A phenylalanine on a helix of the quinol monooxygenase YgiN, from Acidobacteriaceae, marks the site for this nanobody: a hydrophobic patch with an aspartate on either side and a strand nearby. All structures and outcomes here are computed predictions, and none has been measured.

Target: MAEVRVIARAVAREDKADELKALLSGLVVPTRAEAGCVYDDLFESNLPGIFVFNELWQSQAHLDAHAASSHFKQIFGKADQILAEPLEVNLLTAVG

Starting nanobody: EVQLVESGGGLVQAGGSLRLSCVASGIIPDIPFMAWYRQPPGNERDWVATIIGDPPRSADSVKGRFTVSRDNAKNTLYLQMNSLEPEDTATYYCWDIIRQIWGQGTLVTVSS

Numbering runs sequentially along each chain, not by an antibody scheme. The phenylalanine is target F72, initially covered by binder F33 and I98. The aspartates, target D64 and D80, form salt bridges with binder R99 and R57 respectively. Each design is made from the best one so far, the incumbent, and its edits carry forward only if it takes over.

## Design 1: I52Q

Binder I52, in CDR2, rests against target F76 and D80. The I52Q variant's affinity is estimated to be lower than that of the starting incumbent. No reliable pose emerges, but a polar amide is probably a poorer partner for the F76 ring than a branched hydrocarbon.

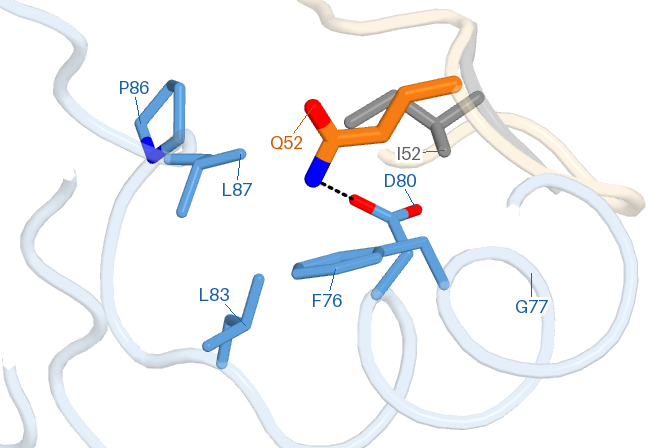
I52Q near target F76 and D80, with the old side chain gray, the new one orange and target residues blue. Only one of the repeated predictions is pictured each time, with dashes for its possible hydrogen bonds; the text follows the consensus of the predictions, so the two can differ.

## Design 2: P29Y+P32N

In CDR1, binder P29 grazes target A68, and binder P32 lies against target K73. Set against the incumbent, P29Y+P32N shows superior predicted binding and takes over.

The tyrosine spreads across target D64, A65 and A68, while the asparagine keeps the K73 contact. Wider coverage of the helix may help, as may freeing the loop from two prolines, but the edits cannot be credited separately.

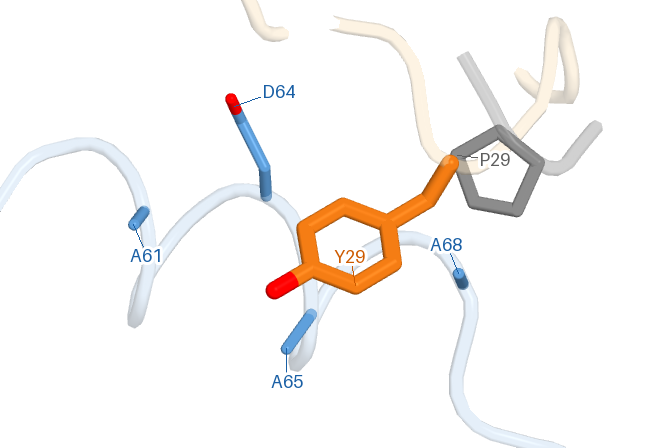
P29Y beside target D64, A65 and A68.

## Design 3: R57W

Binder R57, in CDR2, lies against target D80, forms a salt bridge with it and hydrogen-bonds to the backbone of target L83. R57W versus the incumbent gives a large predicted binding advantage to the incumbent.

The variant's placement is uncertain. A broad, rigid indole probably fits badly at this polar edge, where arginine can bend to reach its partners.

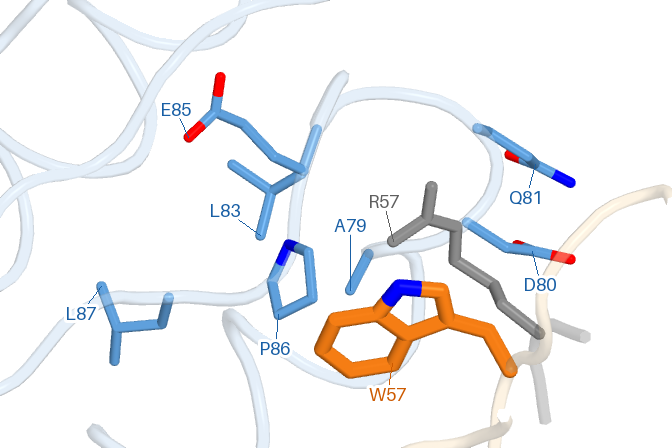
R57W near target D80, Q81 and L83.

## Design 4: Q100L

Binder Q100, in CDR3, touches V89 and L91 on the target strand and hydrogen-bonds to the V89 backbone. Modelled here is Q100L, and it appears to impair binding severely.

There is no dependable geometry to inspect. Leucine could suit the hydrophobic neighbours, but its side chain cannot hydrogen-bond, which suggests that the amide matters.

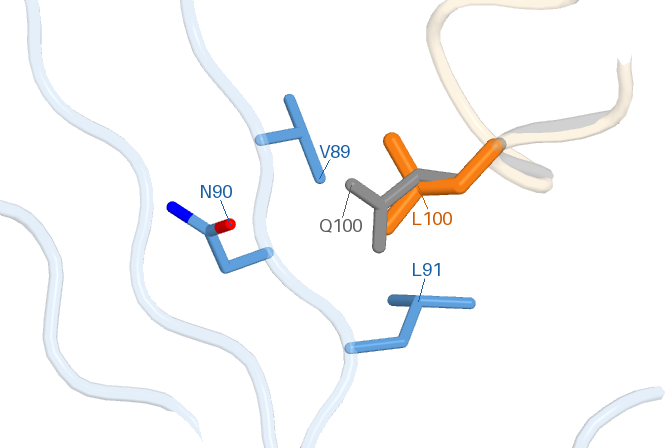
Q100L laid onto the earlier design's pose, beside target V89, N90 and L91.

## Design 5: Y29F+G53R+I97L

Binder Y29 covers target D64, A65 and A68; binder G53 brushes target G77, D80 and Q81; and binder I97, in CDR3, meets target V89. The affinity of Y29F+G53R+I97L is estimated to be far lower than the incumbent's.

The complex is too uncertain to assign blame. Arginine in place of glycine is the most drastic change and could crowd CDR2, but either other edit may contribute.

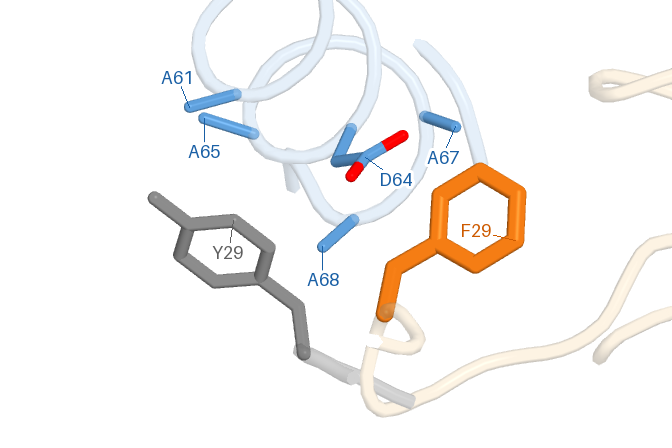
Y29F beside target D64, A65 and A68.

## Design 6: G53S+R57N+I97V

Binder G53 skims target G77, D80 and Q81, binder R57 holds target D80 and the L83 backbone, and binder I97 leans on target V89. Compared with the incumbent, G53S+R57N+I97V is predicted to bind better, and all three edits carry forward.

N57 hydrogen-bonds to the backbone of target D80 and touches Q81. S53 lightly meets target K73 and G77, as V97 does target L87 and V89. Binder F33, T50 and I52 gain contacts with target L87, D80 and F72 respectively. Binder D30 loses target A68 and its salt bridge to K73, and F33 also leaves that lysine. The combination may let the binder reseat in a way that outweighs the lost salt bridges.

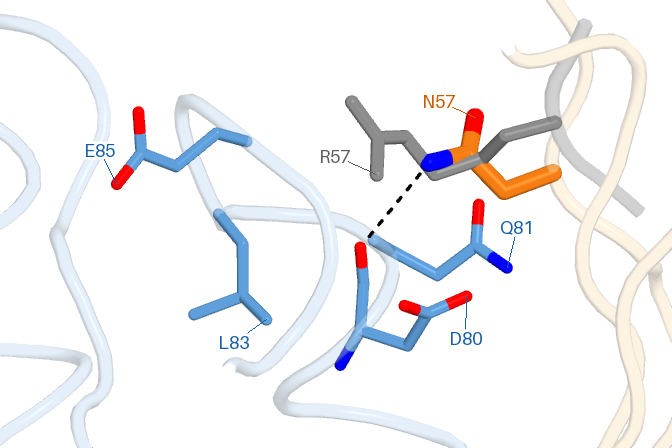
R57N near target D80, Q81 and L83.

## Design 7: R99Y

Binder R99, in CDR3, sits against target D64 in a salt bridge. Between R99Y and the incumbent, computed binding favors the incumbent by a wide margin.

The variant cannot be placed reliably. The likely cost is the salt bridge, since neutral tyrosine offers the carboxylate no countercharge.

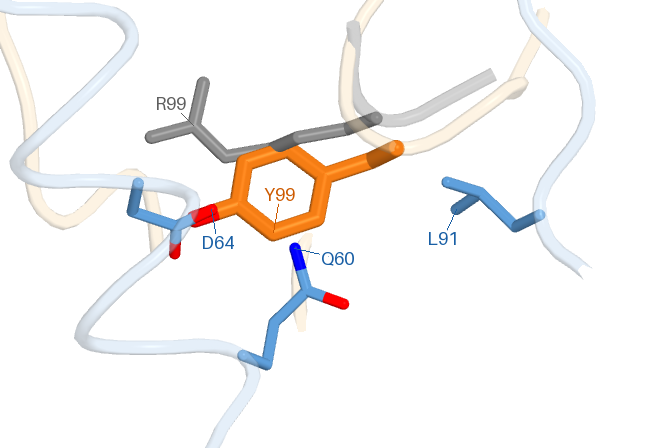
R99Y laid onto the earlier design's pose, near target Q60, D64 and L91.

## Design 8: R99K

R99K changes the same binder partner of target D64 while keeping its positive charge. In the model, this edit appears to weaken binding greatly.

The pose is again unresolved, but charge alone seems insufficient. Arginine's longer reach and flat guanidinium, which can engage both carboxylate oxygens, are plausibly what D64 requires.

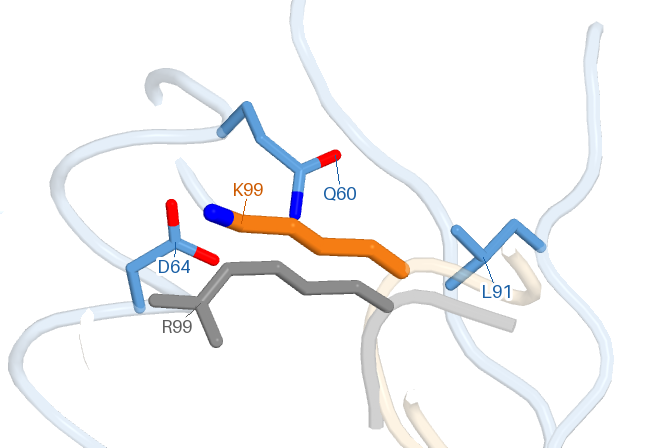
R99K near target Q60, D64 and L91.

## Design 9: I52W

Binder I52 now nestles against target F72, K73 and F76. The I52W variant's estimated affinity falls far below the incumbent's.

No trustworthy structure results, though tryptophan is probably too bulky. Together with I52Q, this suggests a position that needs both hydrophobicity and moderate size.

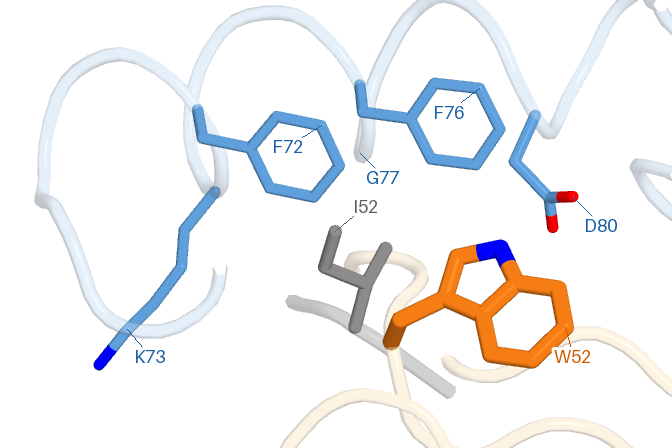
I52W beside target F72, K73 and F76.

## Design 10: N57H

Binder N57 hydrogen-bonds to the backbone of target D80 and contacts Q81. Set against the incumbent, N57H has markedly inferior predicted binding.

Its contacts cannot be read with confidence. Histidine can hydrogen-bond, so, as with tryptophan here, the trouble may be the shape of a rigid ring.

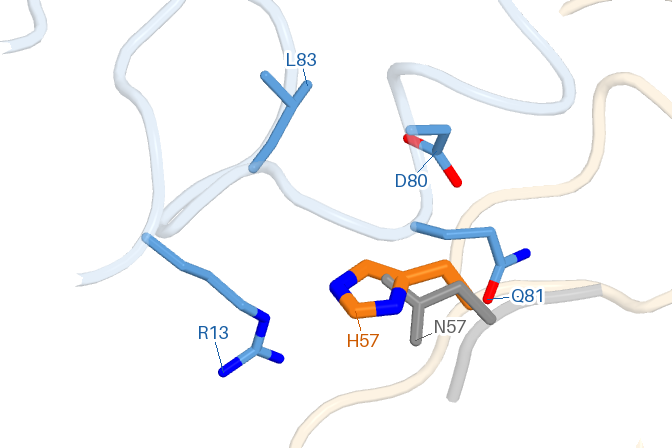
N57H near target R13, D80 and Q81.

## Design 11: I98F

Binder I98, in CDR3, lies among target L63, A67 and F72. I98F versus the incumbent gives the predicted binding advantage to the variant, which becomes the incumbent.

F98 keeps those neighbours, adds target H66 and V89, and makes a backbone hydrogen bond to target Q60. The ring probably fills the space between helices and strand more completely. Elsewhere, target D80 trades binder T50 for I52, target V89 trades packing with binder Q100 for V97, and binder K63 approaches the like-charged target R13.

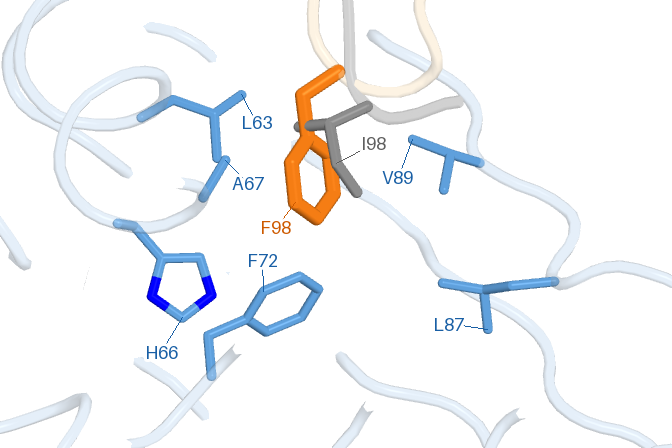
I98F among target L63, H66, A67, F72 and V89.

## Design 12: F98L+R99N

Binder F98 occupies that hydrophobic patch and bonds to target Q60, while binder R99 pairs with target D64. The modelled change is F98L+R99N, and it appears to damage binding badly.

No clear pose is found. Losing arginine could suffice, given the other edits at position 99, so the cost of the smaller leucine is unknown.

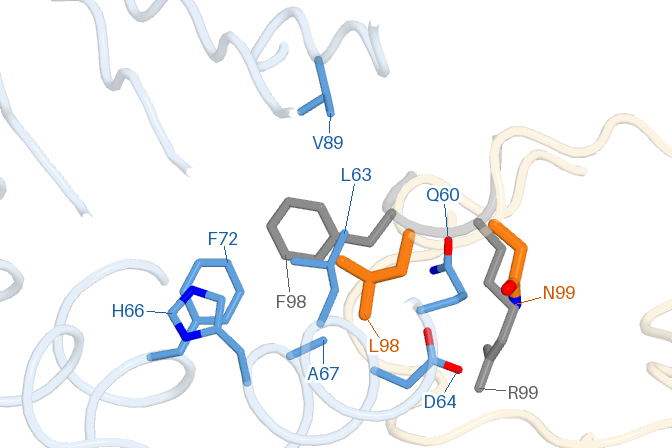
F98L+R99N laid onto the earlier design's pose, near target L63, D64 and F72.

## Design 13: T50Y+D54V+P55S

In binder CDR2, T50 just reaches target D80, D54 grazes target Q81, and P55 makes a backbone hydrogen bond to that glutamine. Affinity for T50Y+D54V+P55S is estimated to be much lower than for the incumbent.

With the arrangement uncertain, added bulk, lost charge and a loop loosened by removing proline all remain possible causes.

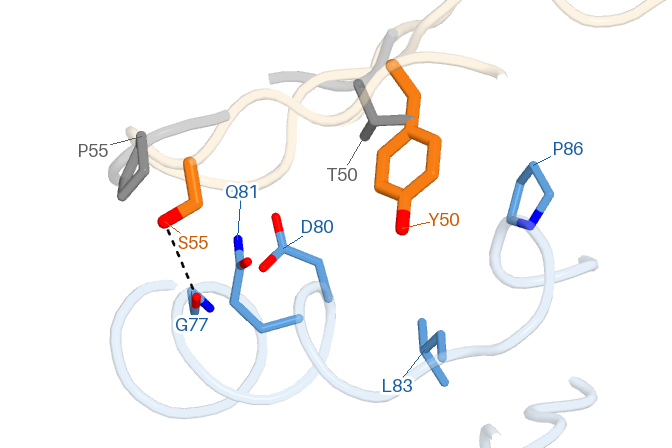
T50Y and P55S near target D80 and Q81.

## Design 14: D54E+Q100L

Binder D54 lightly meets target Q81, while binder Q100 bonds to the backbone of target V89 and touches L91. Weighed against the incumbent, D54E+Q100L is computed to bind far less well.

The variant has no well-defined placement. Q100L was already costly alone and could explain this, so little can be concluded about D54E.

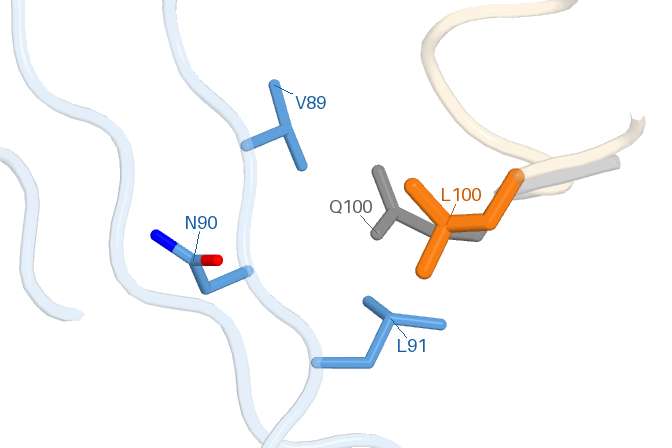
Q100L beside target V89, N90 and L91.

## Design 15: T50S+D54S

Binder T50 and D54 make only glancing contact with target D80 and Q81 respectively. Between T50S+D54S and the incumbent, the predicted binding advantage lies heavily with the incumbent.

S50 still brushes target D80, S54 has no consistent partner, and binder F98 loses target H66. These small changes do not explain so large a drop; an effect on the shape of CDR2 is possible.

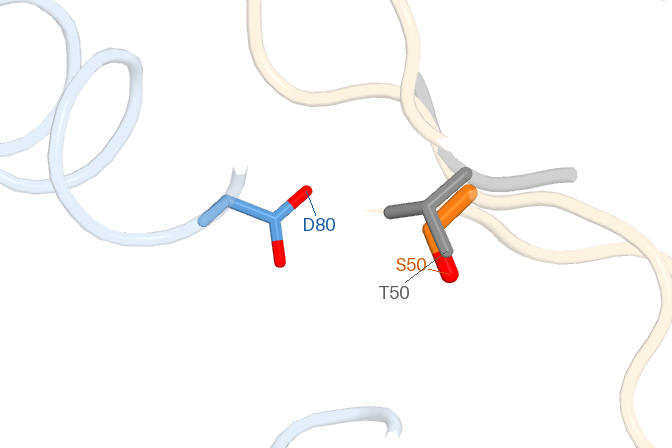
T50S beside target D80.

## Design 16: D30G

Binder D30, in CDR1, no longer has any persistent contact with the target. When D30G is modelled, it appears to enhance binding greatly, and the variant takes over.

Glycine makes no steady contact either, and the gains appear in CDR2. Binder S53 hydrogen-bonds to the backbone of target K73, and binder N57 adds a hydrogen bond to target D80 and packing against Q81. The effect seems indirect: glycine may relax the loop, or removing an unpaired negative charge may ease the approach to a site bearing aspartates.

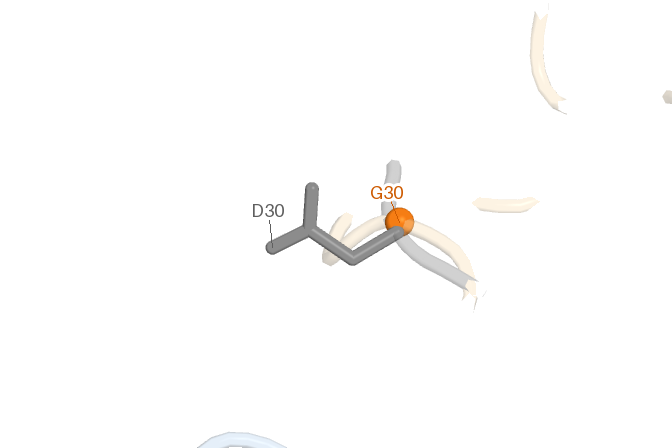
D30G, with no target residue close enough to be drawn.

## Design 17: Y29V

Binder Y29 still lies across target D64, A65 and A68. The Y29V variant's affinity is estimated to be close to that of the incumbent, which stays.

Valine touches only D64. Binder N32 and R99 gain packing with target K73 and D64 respectively, while binder S53 loses packing with K73 and N57 loses a hydrogen bond to target D80. The tyrosine's broad footprint therefore seems dispensable in this background.

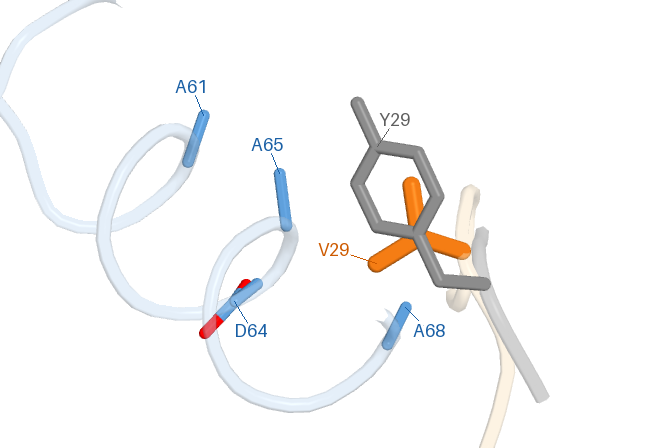
Y29V beside target D64, A65 and A68.

## Design 18: N57T

Binder N57 hydrogen-bonds to both the backbone and side chain of target D80 and touches Q81. Set against the incumbent, N57T is indistinguishable in predicted binding and is not carried forward.

Threonine gives up the backbone bond but keeps the other and rests against both residues. Binder N32 and R99 again gain packing with target K73 and D64. A different small polar side chain apparently serves as well.

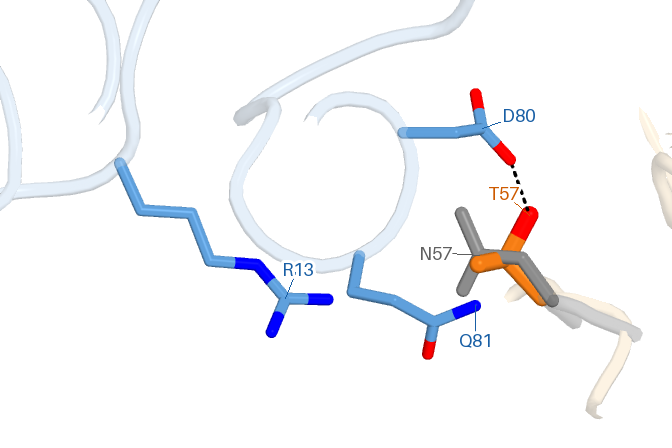
N57T near target R13, D80 and Q81.

## What the target wants

The best overall is design 16, which carries P29Y+D30G+P32N+G53S+R57N+I97V+I98F. It is predicted to bind far better than the start, with a confidently modelled interface.

Final nanobody: EVQLVESGGGLVQAGGSLRLSCVASGIIYGINFMAWYRQPPGNERDWVATIISDPPNSADSVKGRFTVSRDNAKNTLYLQMNSLEPEDTATYYCWDVFRQIWGQGTLVTVSS

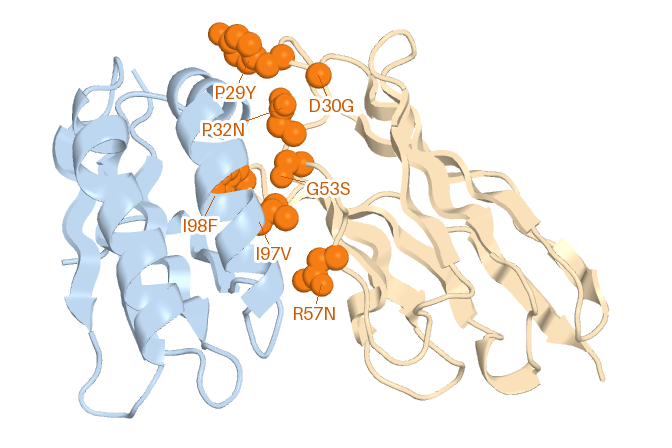
The whole final complex, with the target pale blue, the binder pale orange and side chains that differ from the start as orange spheres.

The predictions favor a closely fitted hydrophobic centre around target F72, with phenylalanine at binder position 98 and a medium-sized aliphatic residue, isoleucine, at 52. Binder F33 covers target F72 and L87, and framework W47 meets target P86, though neither was edited.

Around that centre they favor specific polar partners: arginine at binder 99 for target D64, glutamine at binder 100 for the target V89 backbone, and asparagine or threonine at binder 57 for target D80. In CDR1, glycine is strongly preferred to aspartate at 30 once its salt bridge is gone, while 29 accepts tyrosine or valine. Binder N32, S53 and V97 arrive only in combinations, so their individual value is unknown.

The predictions argue against glutamine or tryptophan at binder 52, aromatic rings at 57, leucine at 100, and replacing R99 even with lysine. They also favor leaving binder T50 and D54 alone: neither was edited in isolation, but every design that changes them is predicted to bind far worse, slight as their contacts are.